A nanobody against a bacterial ferredoxin

The starting design is a nanobody of 120 residues, and the modelling finds no reliable way to seat it on its target, a bacterial ferredoxin. All structures and binding effects here are computed estimates, untested by experiment.

Target: MMKMPMSDDDFEIYPENVPGKYFVKNLCIDCQLCADIAPKNFACNEDEEYHYVIKQPENAEEEAQVIEALEYCPTESIDIFNDEIE

Starting design: QVQLQESGGGLVQAGGSLRLSCAASGRLDSNAIMAWFRQTPGKEREFVAAIIMPGGRTLYADSVKGRLTISRGNAKNTVSLQMNVLKPDDTAVYYCAAKERGRSRSYTYWGQGTQVTVSS

Residues are numbered sequentially along each chain, without an antibody numbering scheme. Each round changes the working design, the best so far, and is compared with it.

1. Binder N31, in CDR1, has no contacts that can be assigned in so uncertain a complex. What does N31Y do? Prediction: The design is predicted to bind far better, and becomes the working design. Y31 makes no consistent contact with the target, so its contacts do not explain the gain.

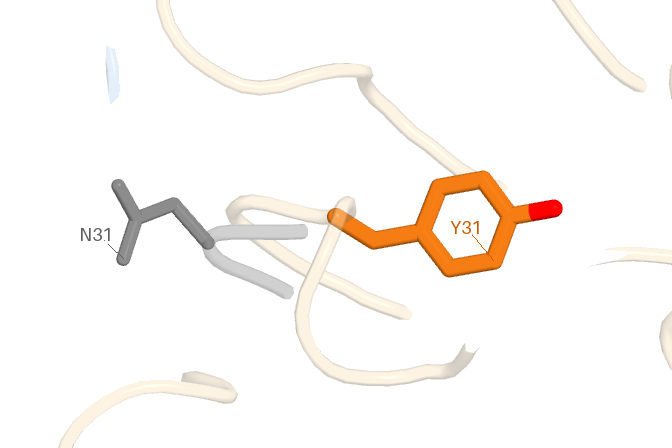
N31Y, with the old binder laid onto the new pose and no target residue near enough to draw; close-ups show old side chains in gray, new ones in orange and target residues in blue. In every panel, a dashed line is a polar contact in that particular model; the text counts only contacts that most of the models share.

2. Binder Y107, in CDR3, lies against target loop residues P74 and E76. It hydrogen-bonds to the P74 backbone, and its own backbone bonds to E76. How does the larger ring of Y107W fare? Prediction: The modelled interaction gets much weaker, and the change is dropped. The binder has no dependable placement. Tryptophan is still aromatic, but its shape and lack of a hydroxyl may not suit this loop.

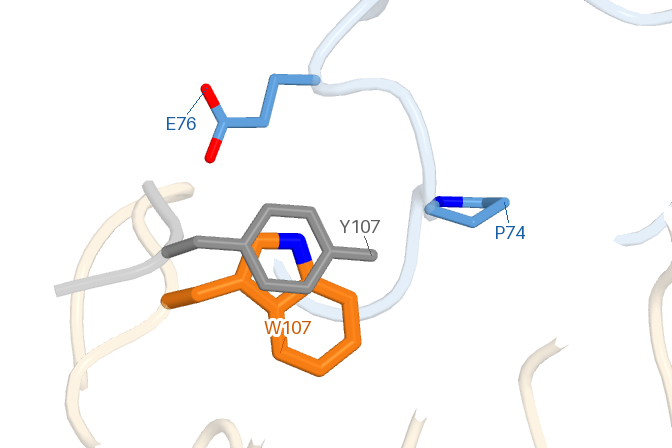
Y107W beside target P74 and E76.

3. In the binder's CDR2, A50 grazes target P74, while L59 rests on target C31 and P74. What follows from A50D/L59I? Prediction: The pair comes out far behind in the prediction, and neither is kept. The binding position becomes uncertain. A charge beside proline could be costly, as could the different branching of isoleucine, but this round cannot separate them.

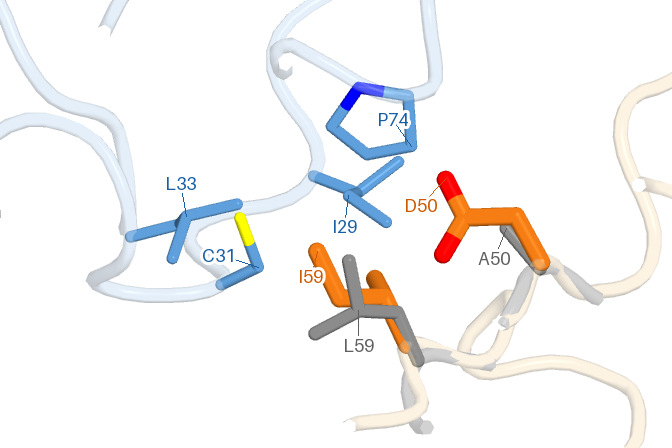
A50D/L59I laid onto the earlier pose, with target I29, C31, L33 and P74.

4. Binder Y107 still holds target P74 and E76. What happens with the flexible, nonpolar side chain of Y107M? Prediction: Predicted affinity is much lower, so tyrosine stays. Again no reliable complex emerges. Since tryptophan also fares poorly, hydrophobic bulk seems insufficient, and the site probably favors tyrosine's particular ring and hydroxyl.

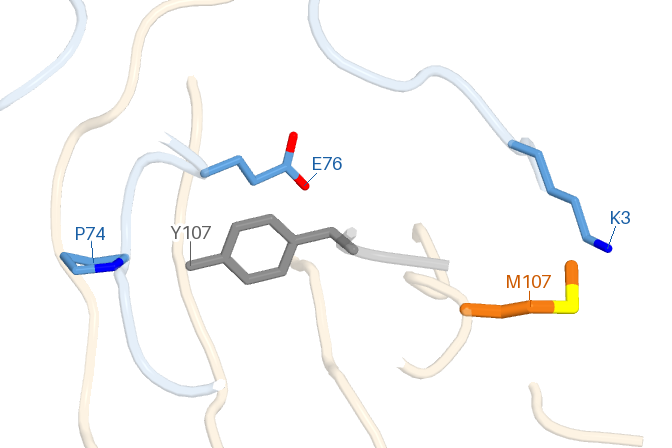
Y107M laid onto the earlier pose, with target K3, P74 and E76.

5. In the binder's CDR1, Y31 has no lasting contact, and I33 leans on Y72 in a target helix. What is the effect of Y31N/I33M? Prediction: The predicted effect is positive, and both changes enter the working design. M33 also touches Y72, and the restored N31 hydrogen-bonds to it through the backbone. Binder R101 gains contact with target E68 and a salt bridge to E71, and binder L59 reaches target L33. Binder A32 leaves E71 and Y72, and binder P54 leaves Y72. This round's gain cannot be divided between the changes, but I33M is now the only difference from the start and so accounts for the advance over it. Perhaps methionine lets Y72 settle more comfortably.

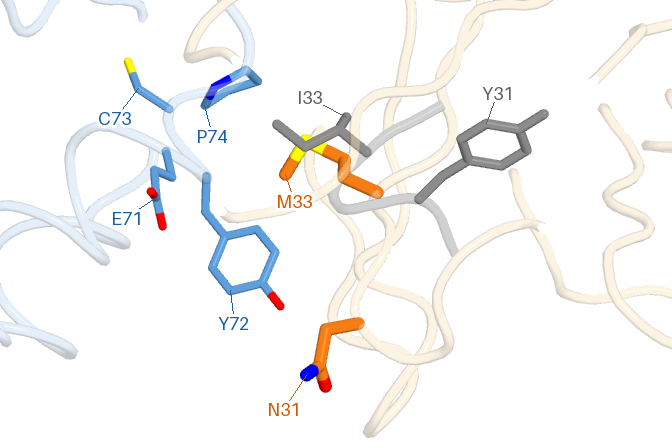
Y31N/I33M with target E71, Y72, C73 and P74.

6. Binder R57, in CDR2, touches target L33 and forms a salt bridge with D36. Binder R101, in CDR3, touches target E68 and Y72 and pairs with E71. How does the aromatic pair R57W/R101Y compare? Prediction: It is predicted to bind far worse and is discarded. The model cannot place it with confidence. Removing both positive charges from an acidic surface is a likely cause, though each change's share is unknown.

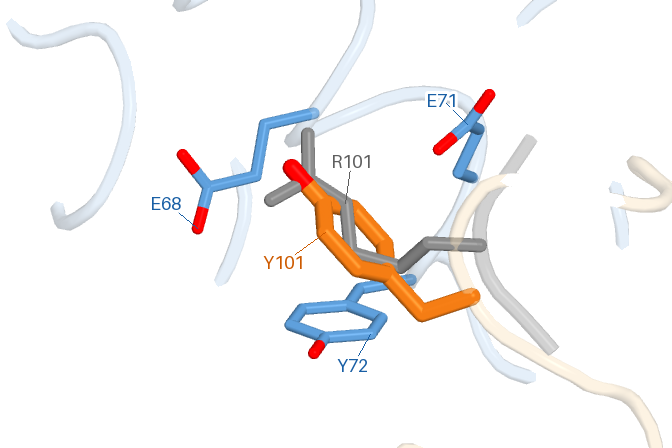
R101Y, one of this round's changes, with target E68, E71 and Y72.

7. Binder R57 meets both L33 and D36 on a target helix. What does R57Y do by itself? Prediction: The modelled interaction gets much weaker, and arginine remains. Y57 still lies against L33, but the salt bridge to D36 is gone. The nonpolar contact survives, which suggests that the charge pair is what matters most here.

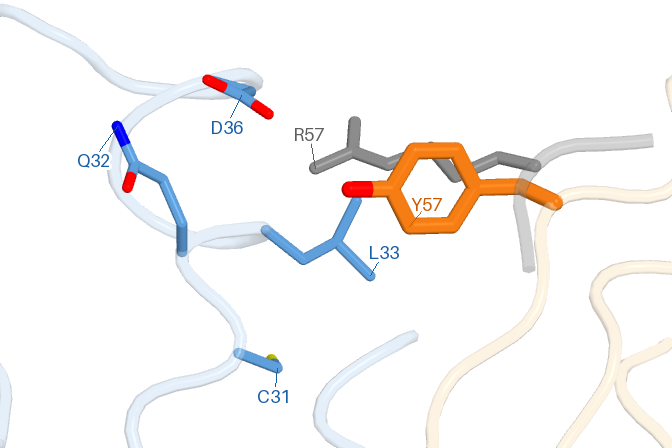
R57Y with target C31, Q32, L33 and D36.

8. Binder N31 has a backbone hydrogen bond with target Y72, and binder R101 spans target E68, E71 and Y72. Where does N31F/R101I leave the design? Prediction: It comes out behind in the prediction and is set aside. Neither new residue holds a steady contact. Binder G102 loses its backbone bond to E71, although binder A32 regains Y72. The lost polar contacts may outweigh that gain, but neither change can be singled out.

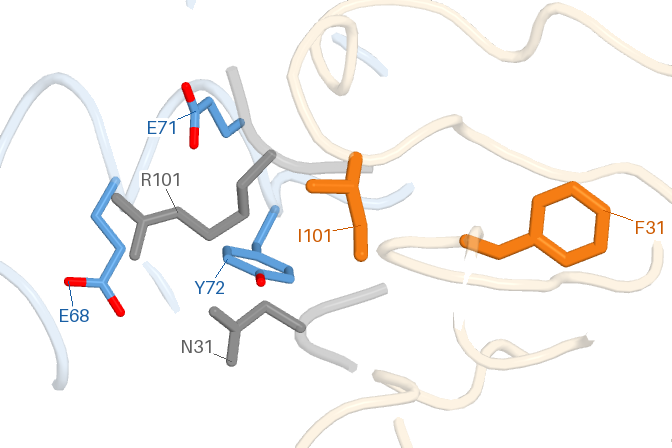
N31F/R101I with target E68, E71 and Y72.

9. Binder S104, in CDR3, has no regular partner on the target. What comes of removing its side chain with S104G? Prediction: Predicted affinity is higher, and G104 joins the working design. Its backbone hydrogen-bonds to target E71. Neighboring binder R105 gains contact with target E76 and D79, though it also nears the like-charged target K25. Glycine allows backbone angles that are unfavorable for other residues, which probably lets the loop fit more closely.

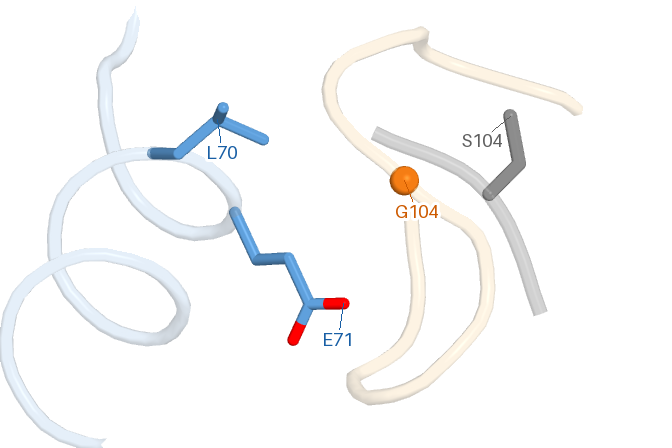
S104G with target L70 and E71.

10. Binder A50 only brushes target P74. How does the larger nonpolar side chain of A50I fit? Prediction: The predicted effect is strongly negative, so alanine is retained. The complex loses its well-defined arrangement. Together with round 3, which put aspartate here, this suggests that the light contact leaves little room to fill.

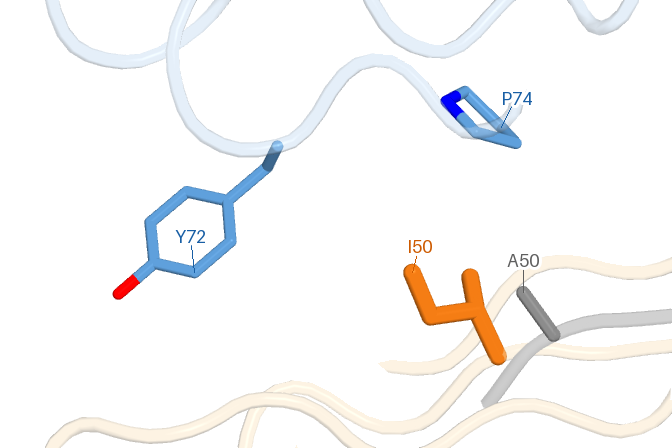
A50I with target Y72 and P74.

11. In the binder's CDR3, K99 hydrogen-bonds to the backbones of target E71 and C73 and lies along Y72. Binder R105 touches target L70, E76 and D79, forming a salt bridge with D79 while sitting near K25. What about K99Y/R105Y? Prediction: The variant is predicted to bind much worse and is not carried forward. It docks differently, with Y99 against target F11, F23, K25, D79 and F81 and hydrogen-bonded to K25 and D79. Y105 finds no stable partner. The new contacts apparently cannot replace the original arrangement.

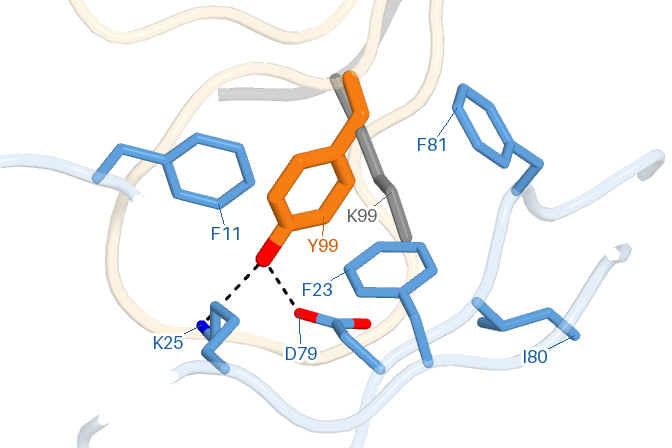
K99Y, with the old binder laid onto the new pose, among target F11, F23, K25, D79, I80 and F81.

12. Binder K99 touches target Y72 and bonds to the backbone on either side of it. What does reversing the charge with K99D do? Prediction: Predicted affinity is far lower, and lysine stays. D99 hardly reaches E71. Binder G104 loses its bond to E71, and binder R105 moves off E76 and away from K25. A new salt bridge between binder R101 and target E68 does not compensate. Backbone carbonyls at a helix end welcome a positive donor, which likely explains why aspartate fits poorly.

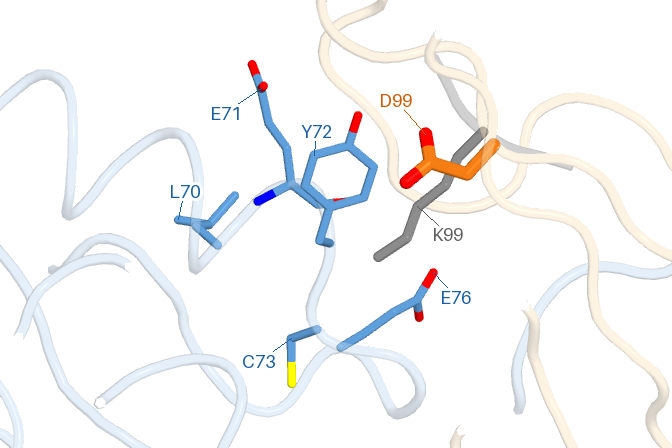
K99D with target L70, E71, Y72, C73 and E76.

13. Binder R101 contacts target E68 and Y72 and pairs its charge with E71. How does the shorter, neutral R101N perform? Prediction: The modelled interaction gets weaker, so R101 is kept. N101 retains only Y72, and binder R105 loses contact with target E76. Arginine's reach and charge both seem useful, in keeping with rounds 6 and 8.

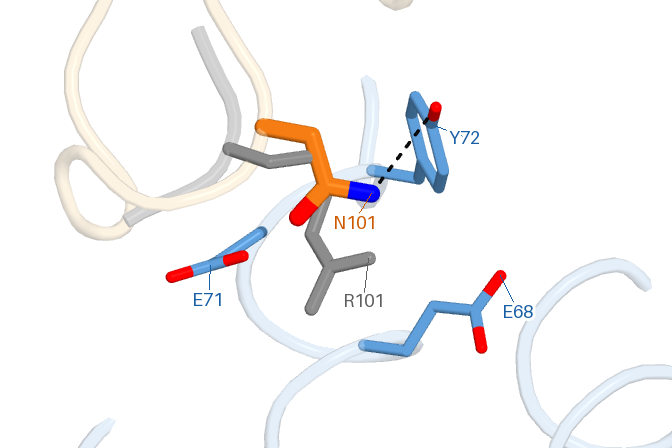
R101N with target E68, E71 and Y72.

14. Binder M33 and K99 both rest on target Y72, and K99 also bonds to the E71 and C73 backbones. What results from M33F/K99G? Prediction: The pair comes out far behind in the prediction and is dropped. No trustworthy placement is found. Glycine cannot supply lysine's side-chain bonds, which might be reason enough, so little can be concluded about phenylalanine.

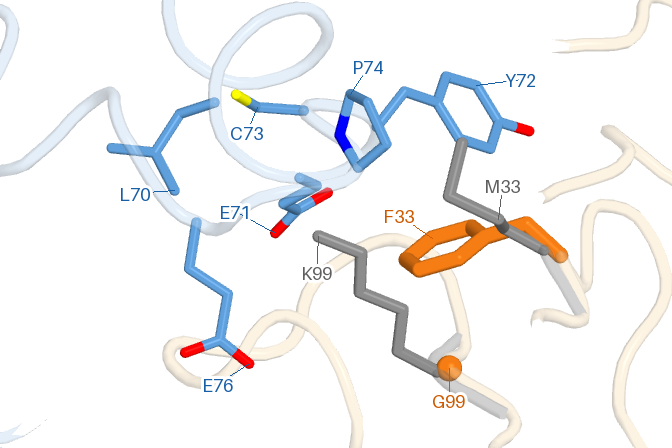
M33F/K99G laid onto the earlier pose, with target L70, E71, Y72, C73, P74 and E76.

15. Binder K99 offers a hydrocarbon stem to target Y72 and an amino group to the E71 and C73 backbones. What happens with the nonpolar K99I? Prediction: The predicted effect is strongly negative, and the working design stands. I99 makes only glancing contact with E71. As with aspartate, binder G104 loses E71 and binder R105 withdraws from E76 and K25. Since a neutral residue does this too, the likely cause is the missing lysine, which may anchor the rest of CDR3.

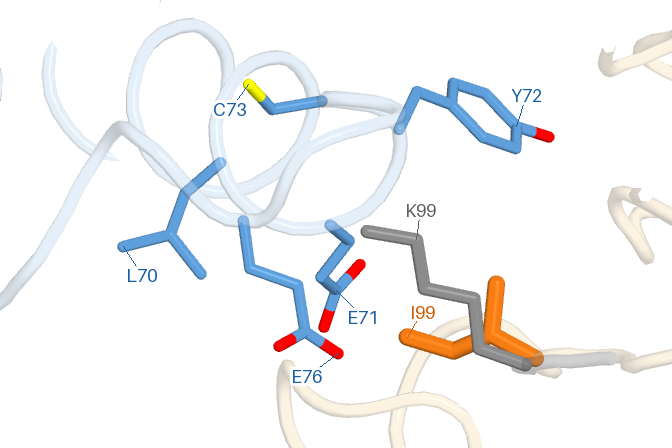
K99I with target L70, E71, Y72, C73 and E76.

16. Binder M33 sits against target Y72. What difference does M33L make? Prediction: Predicted affinity is about the same, and methionine stays. The binder's new leucine also touches Y72, so sulfur appears unnecessary. Unlike the original isoleucine, neither residue branches next to the backbone, which may help the fit.

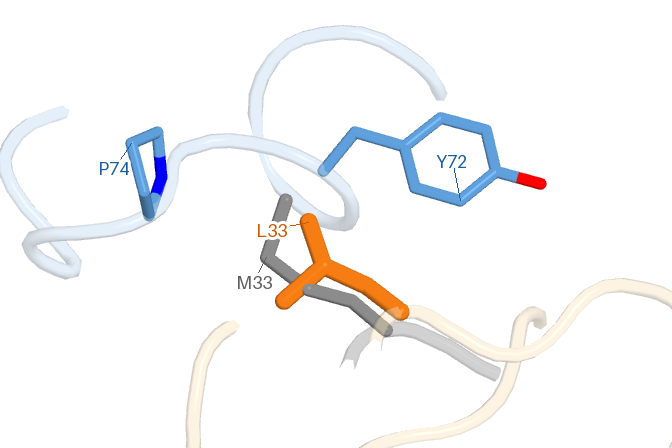
M33L with target Y72 and P74.

17. Binder R57 engages target L33 and D36, while binder Y107 holds target P74 and E76. How does R57H/Y107L turn out? Prediction: It is predicted to bind far worse, and neither change is adopted. Its position on the target is unresolved. Histidine is shorter than arginine and mostly neutral, and leucine lacks tyrosine's ring and hydroxyl. Earlier single changes suggest that either loss could be responsible.

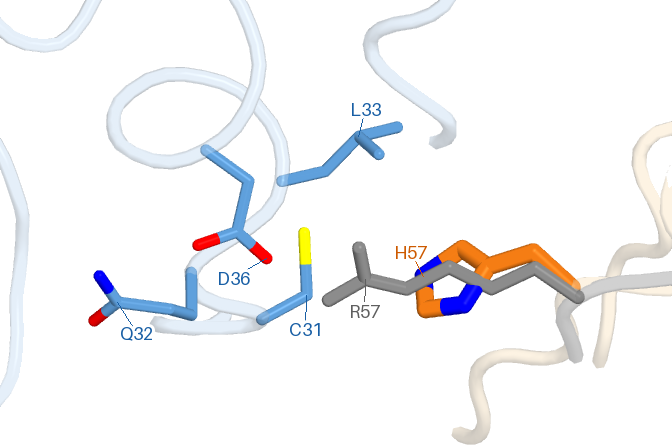
R57H, one of this round's changes, laid onto the earlier pose with target C31, Q32, L33 and D36.

The best design overall comes from round 9 and differs from the start by I33M/S104G. It has a confidently modelled interface and is predicted to bind far better than the starting design.

Final design: QVQLQESGGGLVQAGGSLRLSCAASGRLDSNAMMAWFRQTPGKEREFVAAIIMPGGRTLYADSVKGRLTISRGNAKNTVSLQMNVLKPDDTAVYYCAAKERGRGRSYTYWGQGTQVTVSS

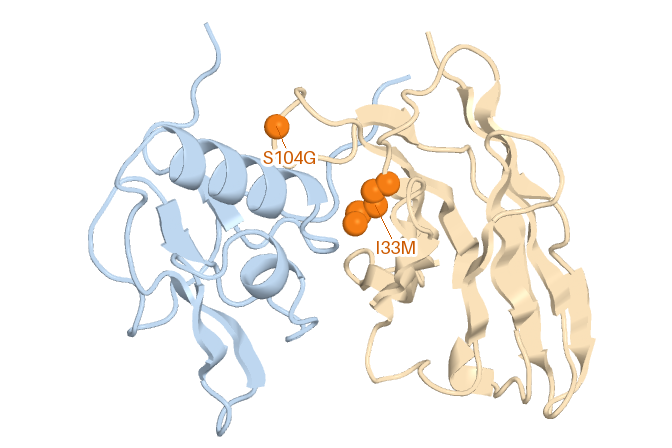
The whole final complex, with the target in pale blue, the binder in pale orange and the side chains that differ from the start as orange spheres.

What does this target want from a binder? The modelled interface centers on target E71 to E76, with another patch at L33 and D36. The predictions favor binder K99 to bond with the E71 and C73 backbones, Y107 against P74 and E76, and R57 to pair with D36. Binder R101, paired with E71, helps too, though losing it costs less. They favor methionine or leucine at binder position 33 against Y72, a small alanine at 50, and glycine at 104, whose backbone reaches E71.

Binder F47, I52 and L59 add nonpolar contacts around target I29, L33, Y72 and P74, and binder R105 pairs with target D79, but none is tested alone. The predictions argue against adding bulk at binder position 50, replacing the tyrosine at 107, or trading the positive side chains at 57, 99 and 101 for neutral or acidic ones.